# Reshaping an antibody interface against Mbur_0968

The target is Mbur_0968, a UPF0212 protein from Methanococcoides burtonii. Its site consists mostly of strands that mix acidic and hydrophobic side chains.

Target sequence: MTNYHVTLEAAWLVRDVETADDAIGVAISEAGKRLNPKKLDFVEVDVGTTYCPACSEPFGSVFIAANTALVGLVLEMKVFDAESDEHASRIAKSVIGKALTDVPLNVVDVEEFD

Starting antibody Fv: VH: QVQLQESGPGLVKPSETLSLTCTVSGFSISSSNIHWVRQAPGKGLEWLGVILRGGVVHYNTPFTSRLTISVDTSKNQFSLKLSSVTAADTAVYYCARFVSINRFHWGQGTLVTVSS VL: EIVLTQSPDFQSVTPKEKVTITCRASQSVLIFLHWYQQKPDQSPKLLIKHISELLSGIPSRFSGSGSGTDFTLTINSLEAEDAATYYCQQSLQISYTFGQGTKLEIK

Computed backbone of the complex, before any changes:
């Protein structure tokens, strides 16, 4: 049994925004609002990268078209006493995924810690 | 365990191309953003650029005409090339992995001196 | 591009005194402003993330404050080991920029 930091990348859709700064601020606030009521305030939210919707190539932190933005977020949580890094990844994706339904999530890093 | 190690020639002549590699281990190269930062002697940190997952590169504006950042996944290596160097390009060059502010791993740095 | 401007560039300080370093951003960086310490011949070390959150192992004499575009790093009761160069850094936009640095020396 080992403890892990699990880091996920999230693709966050924000409507009715015109600027990158506003889109990022809204995404962070919305993620916090969904996580906090589920007692997931231990999940840290940071700015990540996003991908072009048409070609799936990586794009900076925000892609904006027609007052709609796709914001890349990074979500990190600790998983205690997991059997493996694969087990820790499944736990984190399940825990966060239940709070963030319909948000695409990918595990991008798993690190052991004491 | 995450490791990054810069390597390069140490000395480059003016007008030539500075070429560095960053050899990495302990993480998936295909899921990583790798930043390049340099520091001239006695000066501050200067962000050069980043290669994102999937190979898209963003350069700091002053370097867009001279700088190339790339990846070779078969060798677990990231590369930096800076053309037409002058003495002003003398610096310690770092590669760094940034996943989140909590998962920021720096290489040891490598000094490159531009001199005749 | 978000430009970060630190003040002062250099400060000579007596041990046990309070030190204040400022960082001003050319546009809002929300909470994504961080502080690094760099000692000679070392890689930069993260001290404070997200304006005011001290990393594990960082002495409580360090603190951060501010919002939006104006940020402050404070060292209450300077120790000799705090002689270093300090940088602010933003992670809001992908062109992660650093302030020009503030060098602290002990008198």
């Amino acid at each position: 049994m080992t403890n892990y930091h699990v880091t996920l990348e999230a693709a966050w859709l924000v409507r009715d925004v015109e600027t990158a700064d506003d889109a990022i601020g809204v995404a962070i606030s919305e993620a916090g609002k969904r996580l906090n009521p589920k007692k997931l305030d231990f999940v840290e939210v940071d700015v990540g990268t996003t991908y072009c919707p048409a070609c799936s190539e990586p794009f900076g932190s925000v892609f904006i078209a027609a007052n709609t933005a796709l914001v890349g977020l990074v979500l990190e949580m600790k998983v205690f006493d997991a059997e493996s890094d694969e087990h820790a990844s499944r736990i984190a994706k399940s825990v966060i995924g239940k709070a963030l339904t319909d948000v695409p999530l990918n595990v991008v890093d798993v690190e052991e810690f004491d | 365990q995450v490791q990054l190690q810069e390597s390069g020639p140490g000395l480059v002549k003016p007008s030539e191309t500075l070429s560095l590699t960053c050899t990495v281990s302990g993480f998936s190269i295909s899921s990583s953003n790798i930043h390049w930062v340099r520091q001239a002697p006695g000066k501050g940190l200067e962000w050069l650029g980043v290669i994102l997952r999937g190979g898209v590169v963003h350069y700091n504006t002053p370097f867009t005409s001279r700088l190339t950042i790339s990846v070779d996944t078969s060798k677990n290596q990231f590369s930096l090339k800076l053309s037409s160097v002058t003495a002003a390009d003398t610096a310690v060059y770092y590669c760094a992995r940034f996943v989140s502010i909590n998962r920021f791993h720096w290489g040891q740095g490598t000094l490159v001196t531009v001199s005749s | 591009e978000i430009v970060l401007t630190q003040s002062p560039d250099f400060q000579s300080v007596t041990p046990k005194e309070k030190v204040t370093i400022t960082c001003r951003a050319s546009q809002s960086v929300l909470i994504f402003l961080h502080w690094y310490q760099q000692k000679p011949d070392q890689s930069p070390k993260l001290l404070i993330k997200h304006i005011s959150e001290l990393l594990s192992g960082i002495p409580s004499r360090f603190s951060g404050s501010g919002s939006g575009t104006d940020f402050t790093l404070t060292i209450n009761s300077l120790e000799a080991e705090d002689a270093a160069t300090y940088y602010c850094q933003q992670s809001l936009q992908i062109s992660y920029t650093f302030g020009q640095g503030t060098k602290l020396e002990i008198k």

All structures and binding outcomes here are computed, not measured. Binder residues are labelled VH or VL, unlabelled residues are the target's, and numbering is sequential along each chain. Each step mutates the parent, the best design so far.

## Step 1

Adding VH G54L, VH I101A and VL F32L should make binding far tighter. VH Leu54 in CDR-H2 packs against Tyr51, where glycine made no lasting contact. In CDR-H3, VH Ile101 only grazed Glu44 and Asp46, while alanine forms a backbone hydrogen bond to Asp46, perhaps because less bulk lets the loop approach. VL Leu32 keeps only Val47 among phenylalanine's partners. No mutation can be credited alone, and all three carry forward.

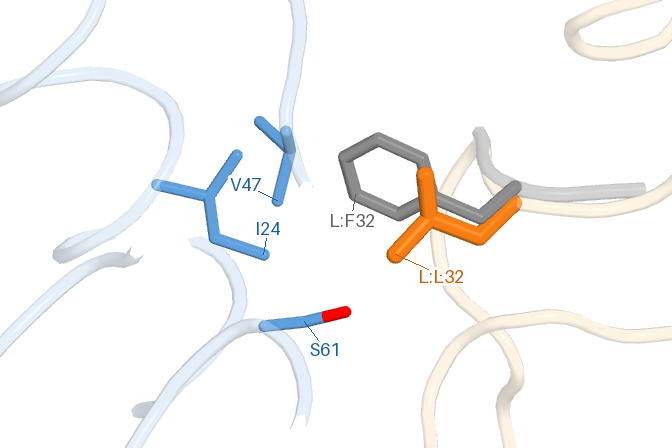
VL F32L near Ile24, Val47 and Ser61, with the old side chain overlaid in gray, the new one orange and target residues blue. In every panel, a dashed line is a polar contact in that particular model; some don't hold up in repeat predictions, and the text doesn't count them.

## Step 2

Combining VH I29Y, VH S30F and VL I94V likely leaves complex formation unaffected. In CDR-H1, VH Tyr29 gains a backbone hydrogen bond with Val110, and VH Phe30 reaches Asp109. Losses may offset this: the shorter VL Val94 gives up Thr49 and Phe59. The parent stays.

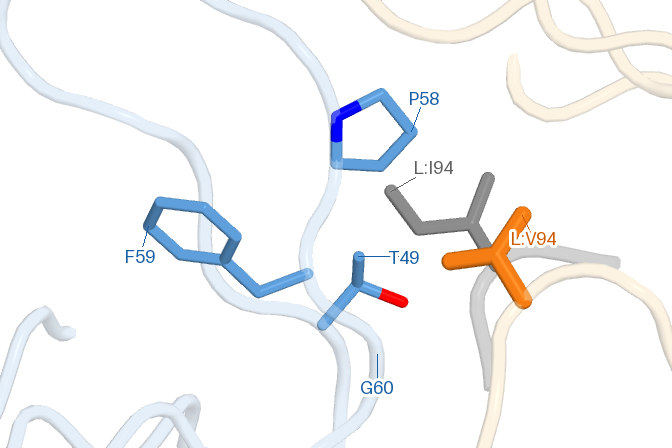
VL I94V beside Thr49, Pro58 and Phe59.

## Step 3

The variant with VH N102R, VH R103H, VL K49H and VL H50K shows greatly reduced predicted binding and is discarded. In the parent, these positions form hydrogen bonds or salt bridges with Glu44, Asp46 and Glu76. Histidine, being mostly neutral, plausibly serves these acids poorly, but the variant's pose is too uncertain to interpret.

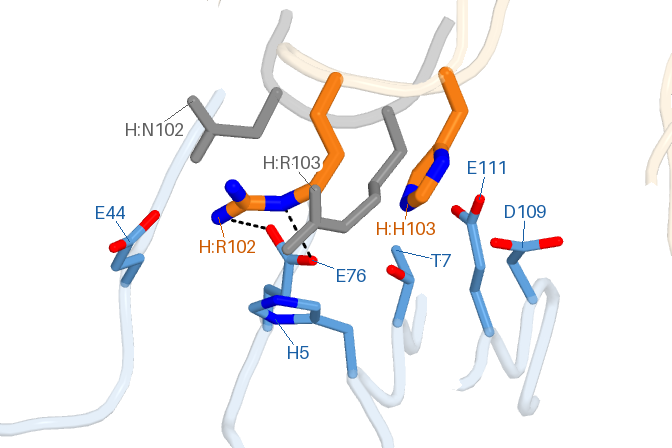
VH R103H and VH N102R with His5, Glu44 and Glu76.

## Step 4

When VH L54G, VL L55M, VL Q93G and VL I94V enter the parent, predicted binding declines. VL Gly93 gains a backbone hydrogen bond to Ser61, but VH Gly54 has no side chain to cover the Tyr51 ring, a likely cost. VL Val94 keeps only Thr49, and VL position 55 makes no lasting contact either way. None is kept.

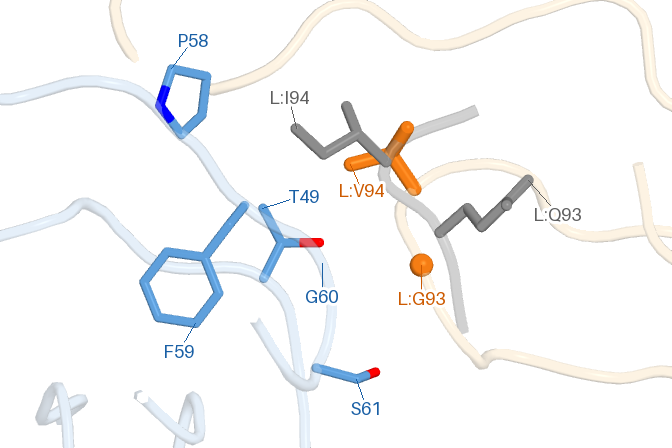
VL I94V and VL Q93G near Thr49, Pro58 and Ser61.

## Step 5

Once VH V56T, VH F104L and VL L32F are made, the binder is expected to grip far more loosely, so the parent stays. No reliable pose emerges. Threonine may be too polar where VH Val56 rests on Tyr51 and Pro58, and restoring VL Phe32 may undo part of step 1. VH Phe104 has no lasting target contact but could support its loop.

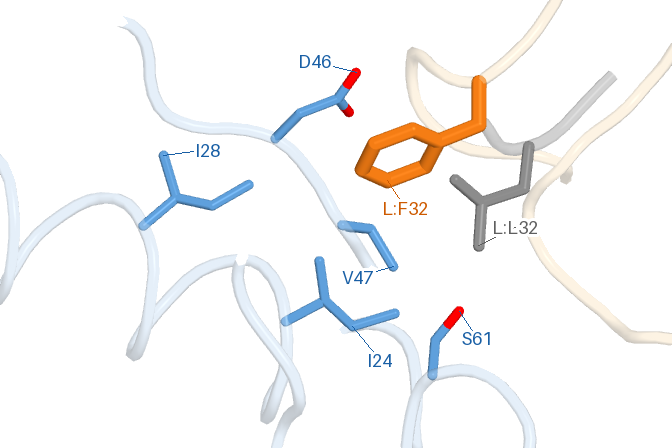
VL L32F with Ile24, Ile28, Asp46 and Val47.

## Step 6

The computed verdict on VH S30F, VH S32Y, VL Q93G and VL I94V is slightly improved binding. The contacts do not explain why: VH Phe30 and VL Gly93 merely brush the target, VH Tyr32 makes no lasting contact, and VL Val94 retains only Phe59. All four carry forward. Since both VL mutations also appear in step 4, suspicion there leans toward VH G54.

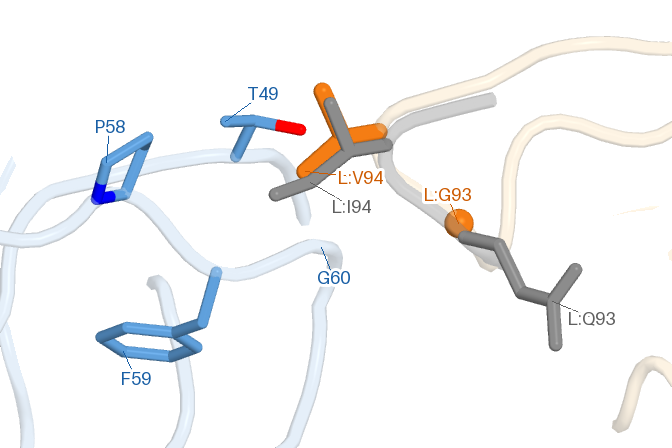
VL I94V and VL Q93G beside Thr49, Phe59 and Gly60.

## Step 7

Adding VH R103H, VH H105N and VL L92Y should make binding much weaker. VH His103 hydrogen-bonds to Thr7 and Glu76 but lacks arginine's salt bridge, while VH Asn105 loses histidine's hold on Glu111. VL Tyr92 still bonds to Ser61 through its backbone. Poorer pairing with the acids may be responsible, and the parent stands.

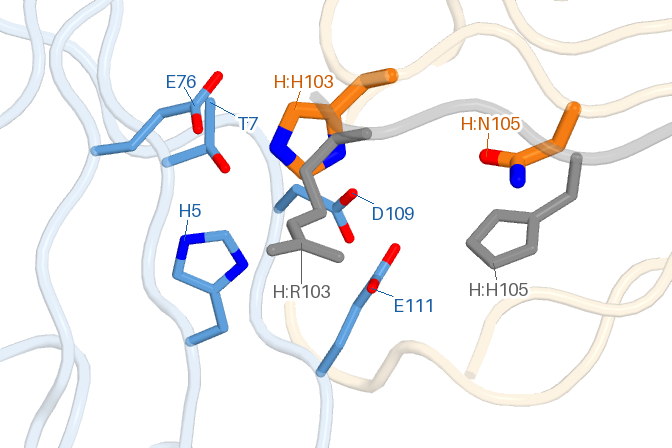
VH R103H and VH H105N near Thr7, Glu76 and Glu111.

## Step 8

Combining VH S31N, VH V57T and VH A101P likely disfavors complex formation. VH Asn31 still touches Val108 but loses serine's hydrogen bond to its backbone. VH Pro101 loses the bond to Asp46, consistent with proline having no backbone NH. VH position 57 remains without a steady partner. The set is dropped.

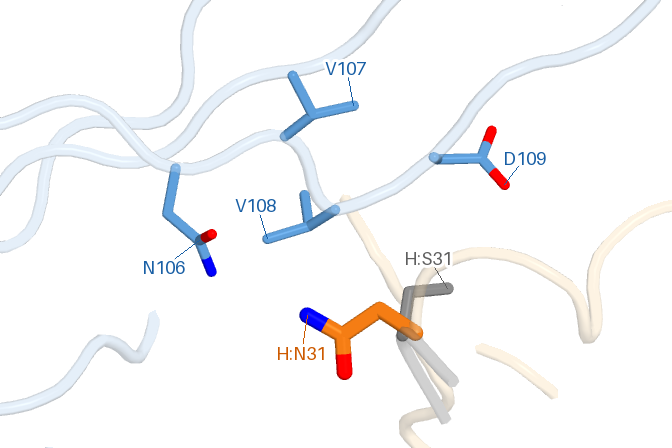
VH S31N beside Val107, Val108 and Asp109.

## Step 9

The variant with VH R97K, VH S100K, VH R103K and VL L92N shows sharply reduced predicted binding and is rejected. Every new lysine forms a salt bridge, yet the arginines' hydrogen bonds to Val108 and His5 vanish, VL Asn92 loses the bond to Ser61, and the pose shifts. Charge alone seems insufficient, perhaps because lysine cannot match arginine's broad hydrogen-bonding group.

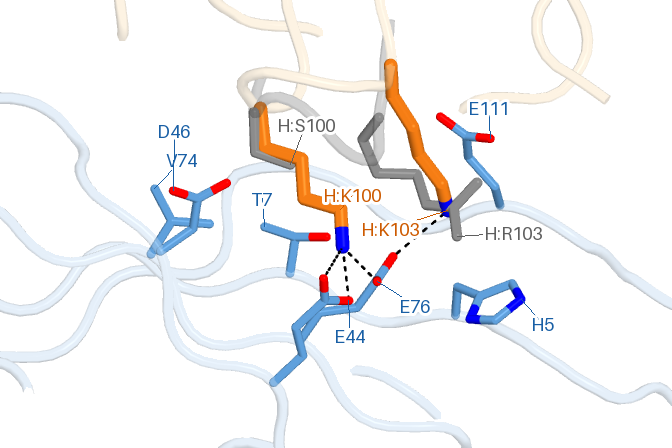
VH R103K and VH S100K near His5, Glu44 and Glu76.

## Step 10

When VH N102E, VL S91N and VL V94I are introduced, predicted binding holds steady. VH Glu102 loses asparagine's hydrogen bond to Glu44, VL Asn91 preserves the backbone bond to Ser61, and VL Ile94 adds packing against Pro58. The lost bond appears dispensable or compensated. The parent is retained.

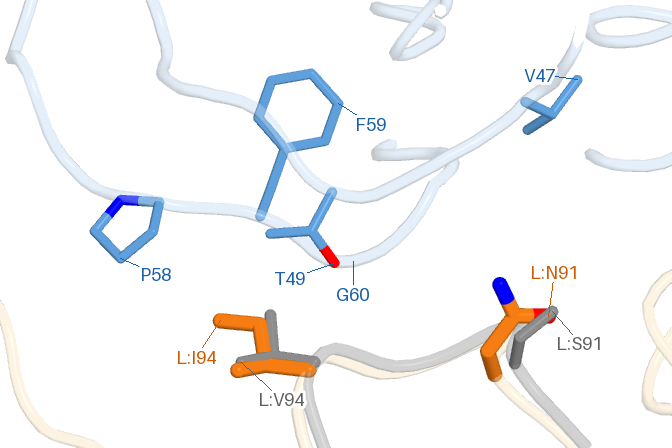
VL V94I and VL S91N with Val47, Pro58 and Phe59.

## Step 11

Once VH I29Y and VL I51A are made, the binder is expected to grip slightly more tightly. Unlike isoleucine, VH Tyr29 lies against Val107, Asp109 and Val110, pairing backbones with Val110. VL position 51 has no steady partner before or after, so tyrosine is the likelier contributor, although it comes with no net gain in step 2. Both carry forward.

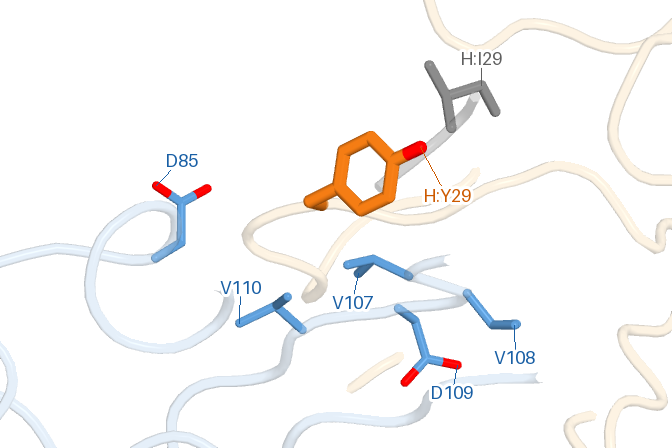
VH I29Y near Val107, Asp109 and Val110, with the old binder overlaid on the new pose.

## Step 12

The computed verdict on VH G55M, VH A101R and VL G93K is much worse binding. VH Arg101 keeps the bond to Asp46 and adds a salt bridge to Glu44, but VH Met55 and VL Lys93 find no steady partners, and VH Leu52 loses Thr49. Added bulk or the loss of flexible glycines may distort the loops. The parent stays.

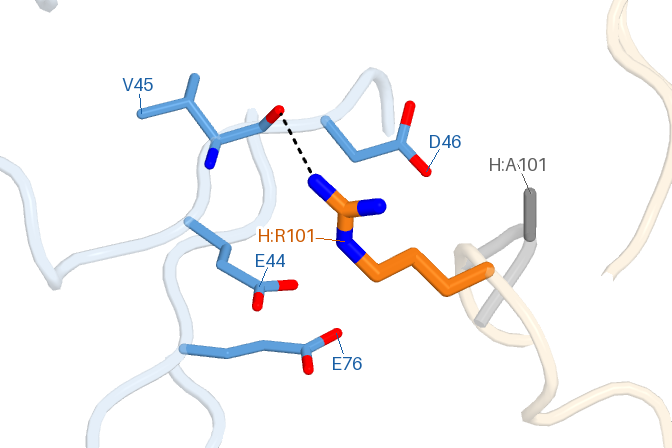
VH A101R beside Glu44, Val45 and Asp46.

## Step 13

Adding VH Y29V and VH F30S should leave binding about the same. VH Val29 keeps only packing against Val110, and VH Ser30 makes no lasting contact. Meanwhile VH Val99 regains Thr7 and Asp109, which may compensate. Neither mutation is adopted.

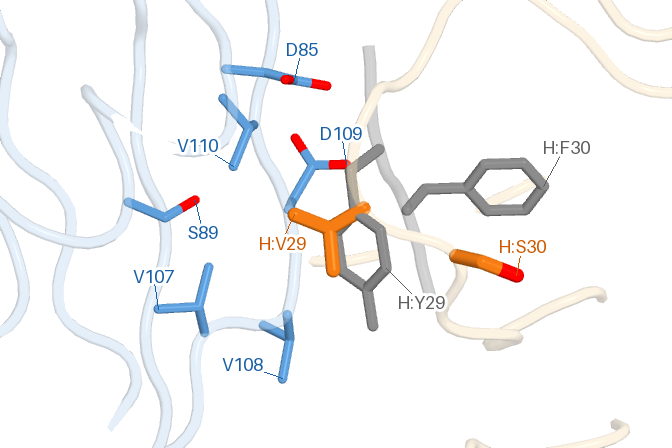
VH Y29V and VH F30S near Val107, Asp109 and Val110.

## Step 14

Combining VH Y29V, VH A101P and VL V94L likely disfavors complex formation. VL Leu94 spreads over Thr49, Pro58, Phe59 and Gly60, but VH Val29 disengages and VH Pro101 again loses the Asp46 bond. Because step 13 tolerates VH Val29, proline is the stronger suspect. The set is dropped.

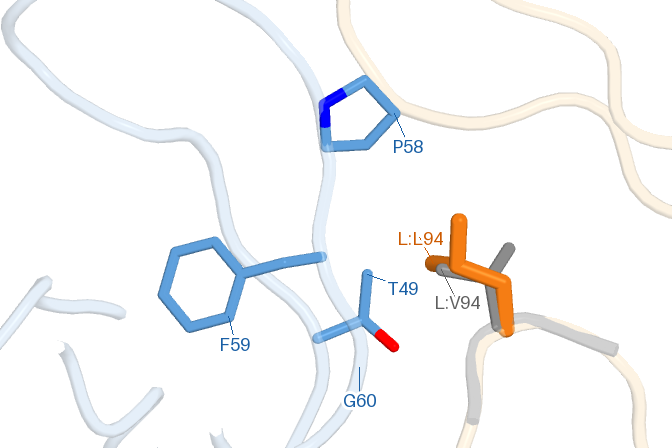
VL V94L with Thr49, Pro58, Phe59 and Gly60.

## The resulting design

The best design comes from step 11 and is predicted to bind far better than the start, with a confidently modelled interface. It carries I29Y, S30F, S32Y, G54L and I101A in VH, and F32L, I51A, Q93G and I94V in VL.

Final sequence: VH: QVQLQESGPGLVKPSETLSLTCTVSGFSYFSYNIHWVRQAPGKGLEWLGVILRLGVVHYNTPFTSRLTISVDTSKNQFSLKLSSVTAADTAVYYCARFVSANRFHWGQGTLVTVSS VL: EIVLTQSPDFQSVTPKEKVTITCRASQSVLILLHWYQQKPDQSPKLLIKHASELLSGIPSRFSGSGSGTDFTLTINSLEAEDAATYYCQQSLGVSYTFGQGTKLEIK

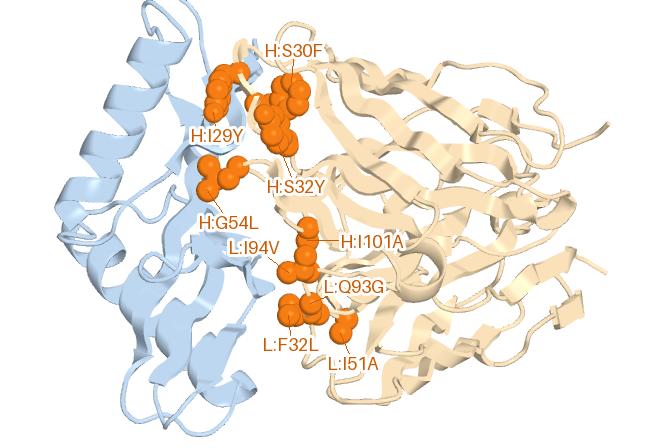
The final complex, with the target pale blue, the binder pale orange and mutated side chains as orange spheres.

## What this target wants

Because mutations come in groups, preferences at single positions are inferences. The predictions favor arginines at VH 97 and VH 103, facing the acidic patch of Glu76, Asp109 and Glu111. They also favor hydrophobic cover for Tyr51 and Pro58 from VH Leu54 and VH Val56, beside the unchanged VH Leu52 and the VH Arg53 salt bridge to Glu9.

Small residues suit the hydrogen bonds involving backbone: VH Ala101 to Asp46, and VH Ser31 to Val108. Leucine appears preferable to phenylalanine at VL 32. Tyrosine at VH 29 offers at most a modest gain, and VL 94 accepts valine or isoleucine.

The predictions discourage lysine or histidine in place of the CDR-H3 arginines, proline at VH 101, and long side chains introduced together at VH 55, VH 101 and VL 93, even when a new salt bridge forms.